A nanobody against the CRISPR-associated protein Csm2

The target was the type III-A CRISPR-associated protein Csm2 from Haliscomenobacteraceae, possibly a single domain of it: MAYQRQKRGQNEHIQVPDFQKTWIQEGIKGDAITFAEKLGEKLAQERFTTSQIRNFYGELKRIQLKGIASHKSAFHLLRPKLAYAAKRAEKSGGRGANRFKDEIFKAHQAVNIDENGFEDRFQNFCDLCEAILAFHKASGGKD

The starting binder was this nanobody, numbered sequentially along the chain: DVQLVESGGGLVQPGGSLRLSCAASESISSNNIMAWYRQGPGEQRELVAVIFARNLIYYADSVKGRFTISRDNAKNMVYLLMSNLRPEDTAVYYCNRLGEPPWGQGTQVTVSS

Computed backbone of the complex, before any changes:
Amino acid sequence: MAYQRQKRGQNEHIQVPDFQKTWIQEGIKGDAITFAEKLGEKLAQERFTTSQIRNFYGELKRIQLKGIASHKSAFHLLRPKLAYAAKRAEKSGGRGANRFKDEIFKAHQAVNIDENGFEDRFQNFCDLCEAILAFHKASGGKD
Amino acid sequence: DVQLVESGGGLVQPGGSLRLSCAASESISSNNIMAWYRQGPGEQRELVAVIFARNLIYYADSVKGRFTISRDNAKNMVYLLMSNLRPEDTAVYYCNRLGEPPWGQGTQVTVSS
């Protein structure tokens, strides 16, 4: 325990930039990549695991594969699905699933599924989610 | 079932250059994110570069300014141009969609004086 805390105690302070809805509305840009990198690092530090959100991520991939235009109800249901996953993970003592949920909820809202252009915005949402999880893995995050 | 075949590795002196190629058996233009990983002797596989949708790019700090990722969707190819190679870049390099199975065989890069 002390040895592991000492390695983690390099006094690394991870500041995650604020989410910007324009990443979803207008497209992923370089500052979104910085955001995903820092969030992924923070999630790894907070013991987030991708297994904690398996049902959310599986449903997201299903919607992506089958097409968002015919699956708008499933898209709406991603919110309670992720909320439930974060609540279950909180009972196990991990803070990272709630951080993931809070950021994803902002991005989810920005898709604005009932407005023209939602298909491109949904793709941006998917890209941001995948980038966050990629950087989580790159930062030593566990499944 | 997508097959990913890495090629272009070899033996090179420090300061040299190589271009790695990743060929996919299916169109990779439908994949929004492609990545290069590497695994050095006795090390865990690490992310090197990512090319995101609409060609946004990430590089690991250790390779920034020396490596360039790109893709040619018409040829179903992803590339990694490696310049100013160092002995620390010695590894088996893998092309993958963000760590998702299956992994290819990889291509060996050896940087030795």

All structures and binding outcomes here are computer predictions, not measurements.

The first mutant, R54F in the binder's CDR2, was predicted to diminish binding. It traded a charged side chain for an aromatic one, but neither version could be placed reliably on the target, so no contact explained the result. The starting design remained the current lead.

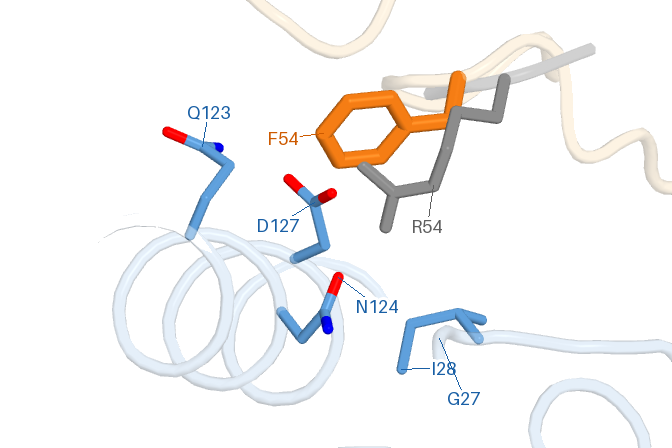
R54F near target G27, I28, Q123, N124 and D127, with the old side chain gray, the new one orange and target residues blue. Each close-up shows one of several predicted models, with close polar atoms joined by dashes; the text counts only contacts that most of the models share.

R54N, at the same position, also had a negative predicted effect. Asparagine is polar but shorter than arginine and uncharged. The binding orientation was still uncertain, leaving the cause open, and R54 was retained.

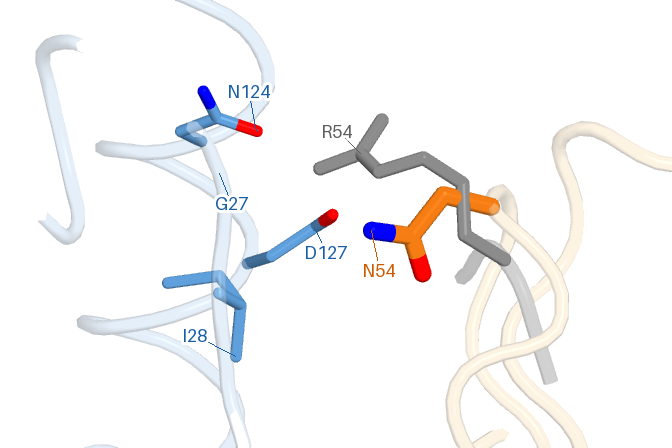
R54N with target G27, I28, N124 and D127.

I33L, in the binder's CDR1, was expected to leave affinity about the same. The two side chains are hydrophobic isomers that differ in where they branch. Neither gave a dependable model of the complex, and the replacement was not adopted.

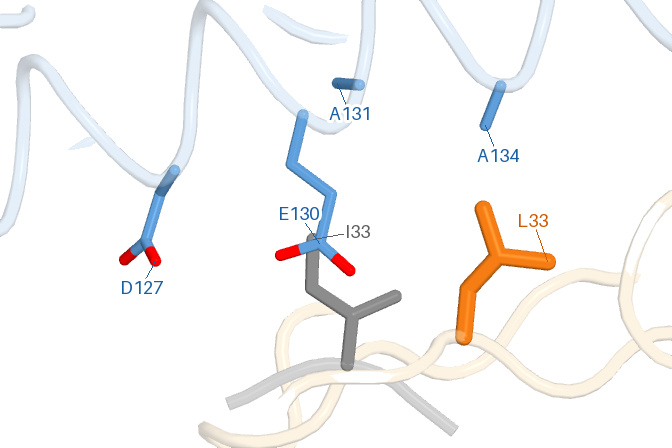
Binder replacement I33L with target D127, E130, A131 and A134.

L98F, in CDR3, was predicted to boost binding. A credible binding orientation now emerged, with F98 resting against target A134, F135 and A138. Alanines leave room on a helix surface, and the broad ring probably covered this nonpolar patch better than leucine could. This mutant became the current lead.

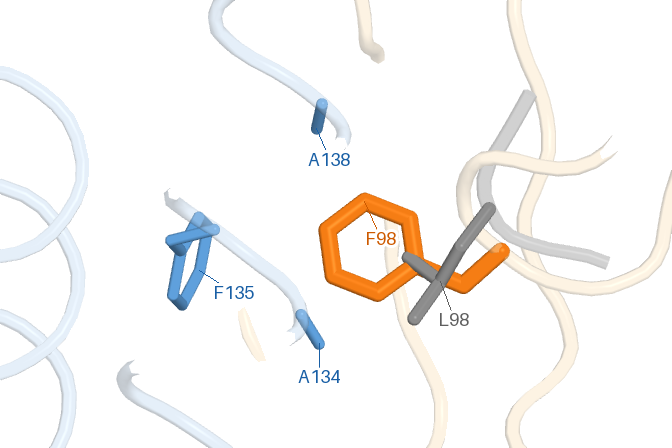
L98F with target A134, F135 and A138, the old binder overlaid on the new pose.

The double mutant L56A and F98Y was less likely to bind, by the model. In the current lead, L56 of CDR2 lay against target I28 and I33, while F98 covered its nonpolar patch; the mutant had no reliable placement. Alanine removed hydrophobic bulk and tyrosine added a polar hydroxyl, so either could have been responsible. Both were discarded.

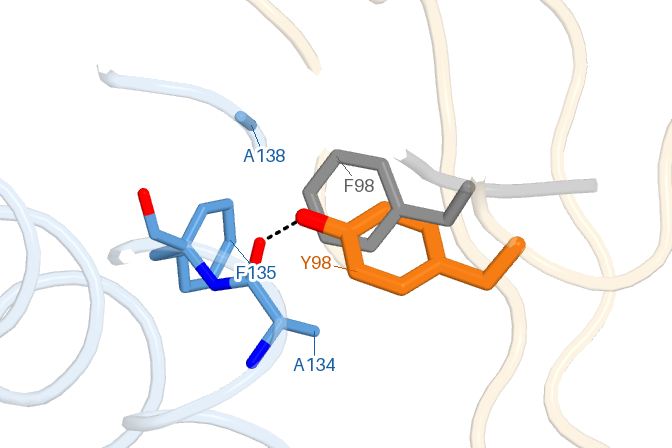
F98Y with target A134, F135 and A138.

Y58N, in CDR2, was expected to reduce affinity. Y58 had done two jobs, packing against target I33, E37 and F135 and hydrogen bonding to E37. Asparagine kept only the contact with target I33, presumably because it lacked the reach and ring surface for the rest. Y58 stayed.

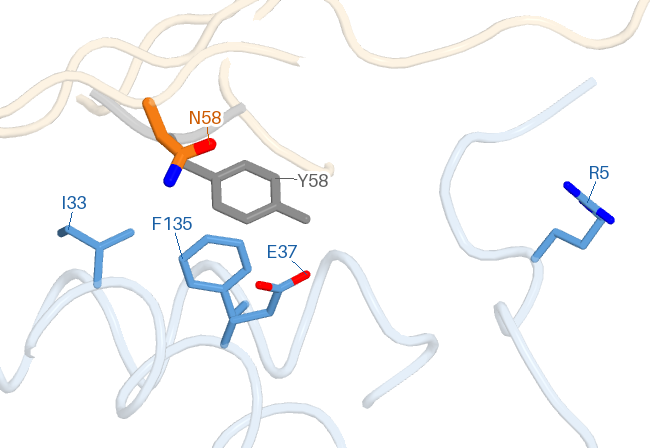
Y58N with target R5, I33, E37 and F135.

The predicted effect of Y58R was negative too. Arginine might in principle pair with target E37, but the tyrosine's contacts gave way to an uncertain orientation. Length and hydrogen bonding ability were apparently not enough without the aromatic ring, and the current lead stood.

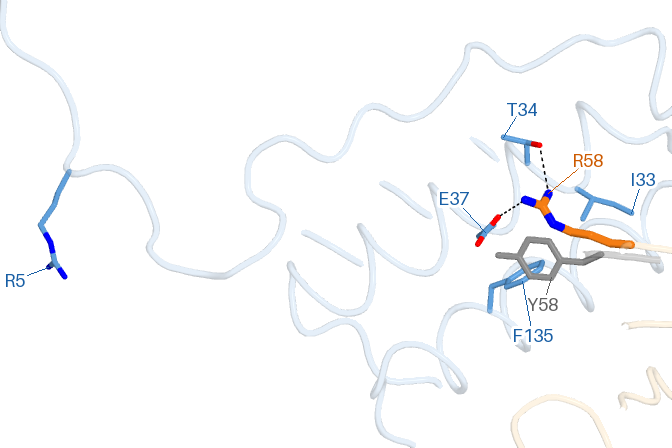
Y58R with target R5, I33, T34, E37 and F135.

A53S, also in CDR2, was expected to enhance affinity. Alanine had only grazed target E130, whereas serine made two hydrogen bonds to it, one involving backbone. A small hydroxyl donor suits a nearby carboxylate, which likely accounted for the gain. S53 joined F98 in the current lead.

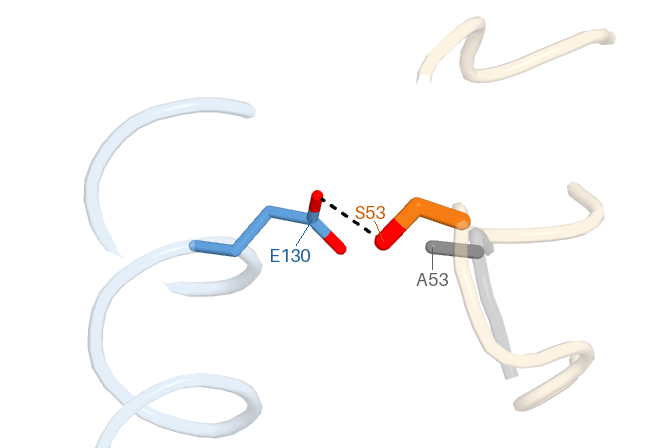
A53S with target E130.

Combining S53T with G99A in CDR3 was predicted to boost binding further. Threonine kept one hydrogen bond to target E130 and added packing against it, though the backbone bond was lost. G99 had scarcely reached target K137, while A99 fitted against both K137 and A138. Each added methyl group may have filled a little space, but their contributions could not be separated. Both were carried forward.

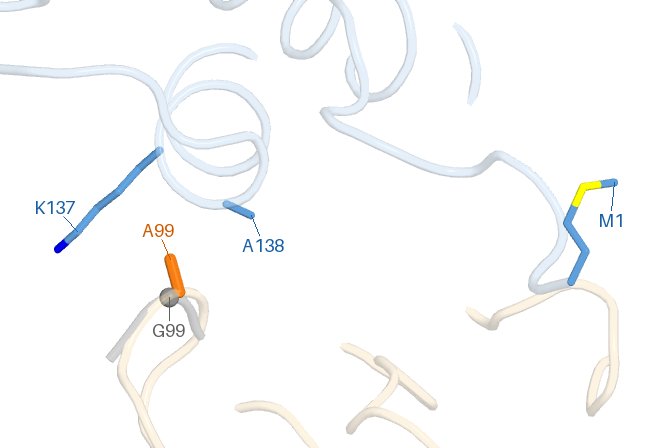
G99A with target M1, K137 and A138.

F52W and R54Y, made together in CDR2, were expected to hurt greatly. F52 had sat against target A131 and F135. R54 had lain along target Q123 and D127, forming a salt bridge with D127. The mutant could not be positioned with confidence. Crowding by tryptophan and loss of the positive charge were both plausible causes, and neither replacement was kept.

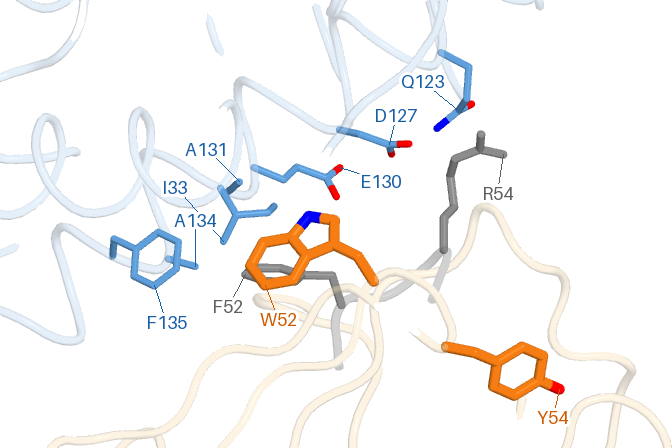
F52W and R54Y with target I33, Q123, D127, E130, A131, A134 and F135.

E100R, in CDR3, was predicted to diminish binding sharply. E100 had formed a salt bridge with target K137, whereas arginine made no lasting contact with the target. Reversing the charge probably turned an attraction into a repulsion, and E100 was retained.

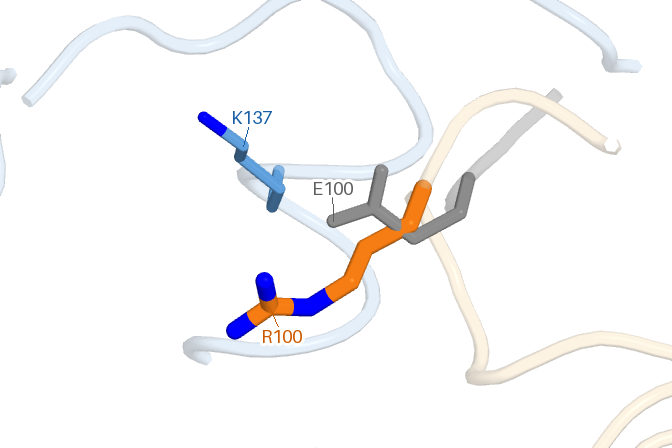
E100R with target K137.

R54F, now made in the current lead, had a strongly negative predicted effect. The contacts with target Q123 and D127, including the salt bridge, gave way to an unreliable placement. Phenylalanine, asparagine and tyrosine all lack arginine's charge, and every mutant carrying one here fared worse in the model. This suggested that D127 needed a positive partner, and R54 stayed.

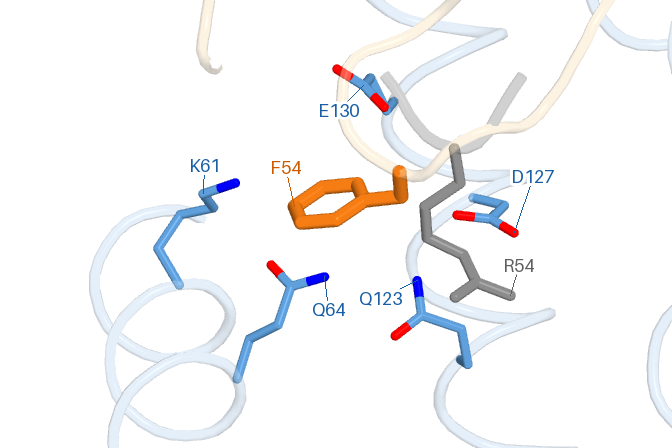
R54F with target K61, Q64, Q123, D127 and E130.

With Y58D, the binder was far less likely to bind, by the model. Its position shifted, and aspartate touched only target I33, losing E37 and F135. As with asparagine and arginine, the missing ring probably mattered, and a negative charge near target E37 may have added to the cost. The replacement was dropped.

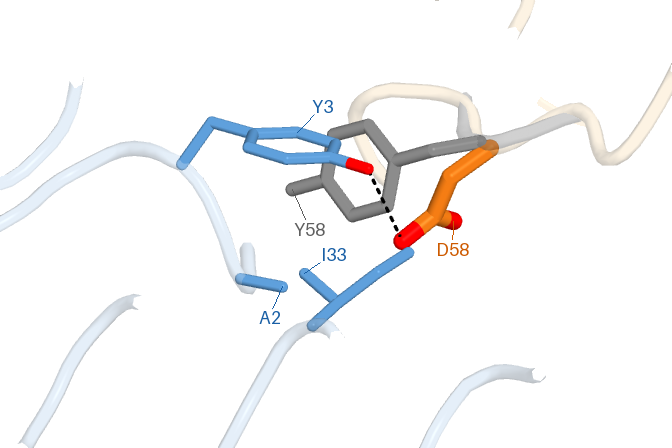
Y58D with target A2, Y3 and I33, the old binder overlaid on the new pose.

L56F was expected to reduce affinity substantially. Leucine had nestled against target I28, I33 and D127, but with phenylalanine no trustworthy orientation remained. Both are hydrophobic, so the larger, rigid ring may simply have been the wrong shape for the space. The current lead was unchanged.

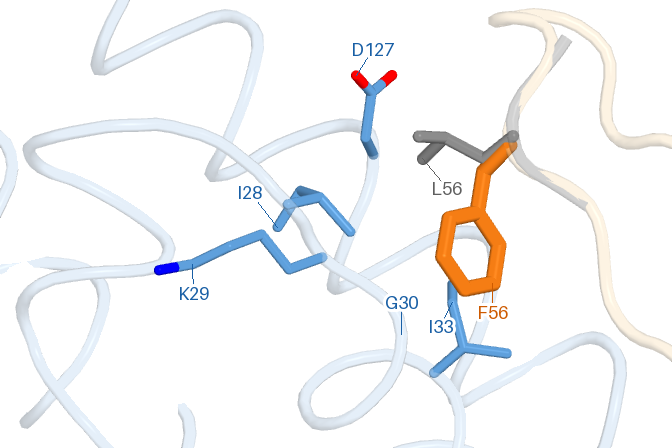
L56F with target I28, K29, G30, I33 and D127, the mutant overlaid on the earlier pose.

The pair I57V in CDR2 and P102G in CDR3 was expected to help. Residue 57 only brushed target I33 before and after, and residue 102 had no persistent target contact in either form, so their own contacts did not explain the gain. Elsewhere, the backbone hydrogen bond between binder residue 53 and target E130 returned, perhaps through a small adjustment of the loops. Neither replacement could be credited alone, and both entered the current lead.

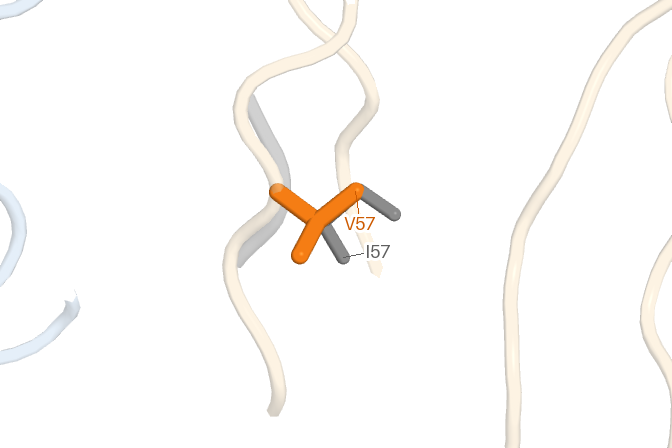
I57V, with no target residue close enough to be drawn.

L56N was predicted to diminish binding severely. The binder adopted a different orientation, in which asparagine touched target I28 but no longer I33 or D127. Asparagine is close to leucine in size but polar. Taken with phenylalanine and, less directly, the alanine double mutant, this suggested that the site needed a medium-sized aliphatic side chain. L56 was kept.

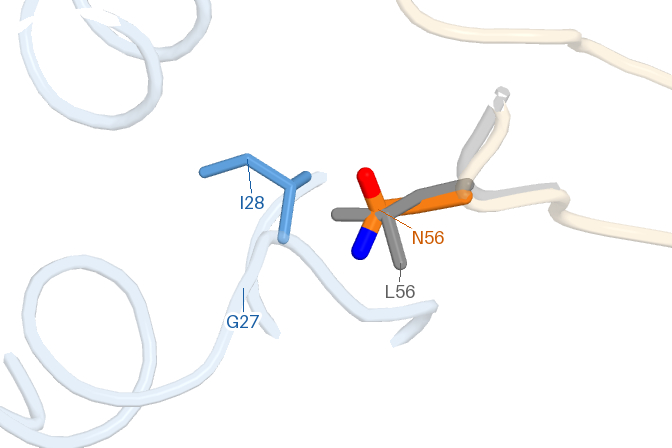
L56N with target G27 and I28, the old binder overlaid on the new pose.

The best design overall carried A53T, I57V, L98F, G99A and P102G. It had a confidently modelled interface and was far more likely to bind than the starting design, by the model. Its sequence was: DVQLVESGGGLVQPGGSLRLSCAASESISSNNIMAWYRQGPGEQRELVAVIFTRNLVYYADSVKGRFTISRDNAKNMVYLLMSNLRPEDTAVYYCNRFAEPGWGQGTQVTVSS

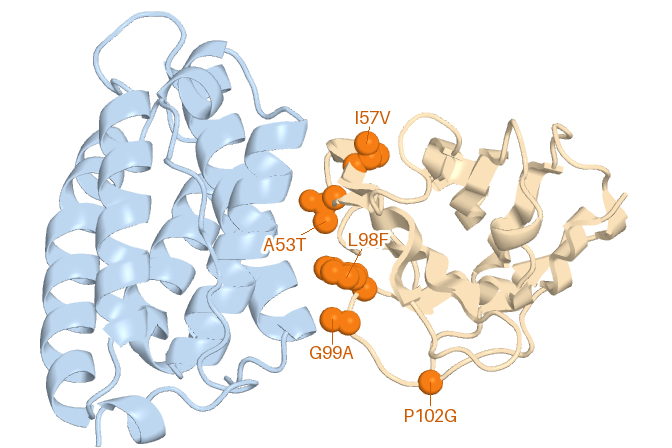
The final complex, with the target pale blue, the binder pale orange and side chains that differ from the start as orange spheres.

The predictions favored a binder that covered a largely helical, nonpolar patch on Csm2 and complemented the charges around it. The cover came from binder F98 on target A134, F135 and A138, binder F52 on target I33, E130, A131 and F135, and binder L56 beside target I28 and I33. Binder Y58 supplied both a ring for target I33 and F135 and a hydrogen bond to E37. The small binder residue A99 fitted against target K137 and A138, and binder I33, where leucine served about equally in the starting design, leaned on target E130.

Among the polar contacts, the predictions favored a positive side chain at binder 54 for target D127, a small hydroxyl-bearing one at 53 for E130, and a negative one at 100 for K137. They argued against removing the charge at 54, reversing it at 100, giving up the tyrosine at 58, or placing an aromatic or polar side chain at 56. Tryptophan at 52, tyrosine at 98 and alanine at 56 appeared only in disfavored double mutants, so their individual costs remained uncertain.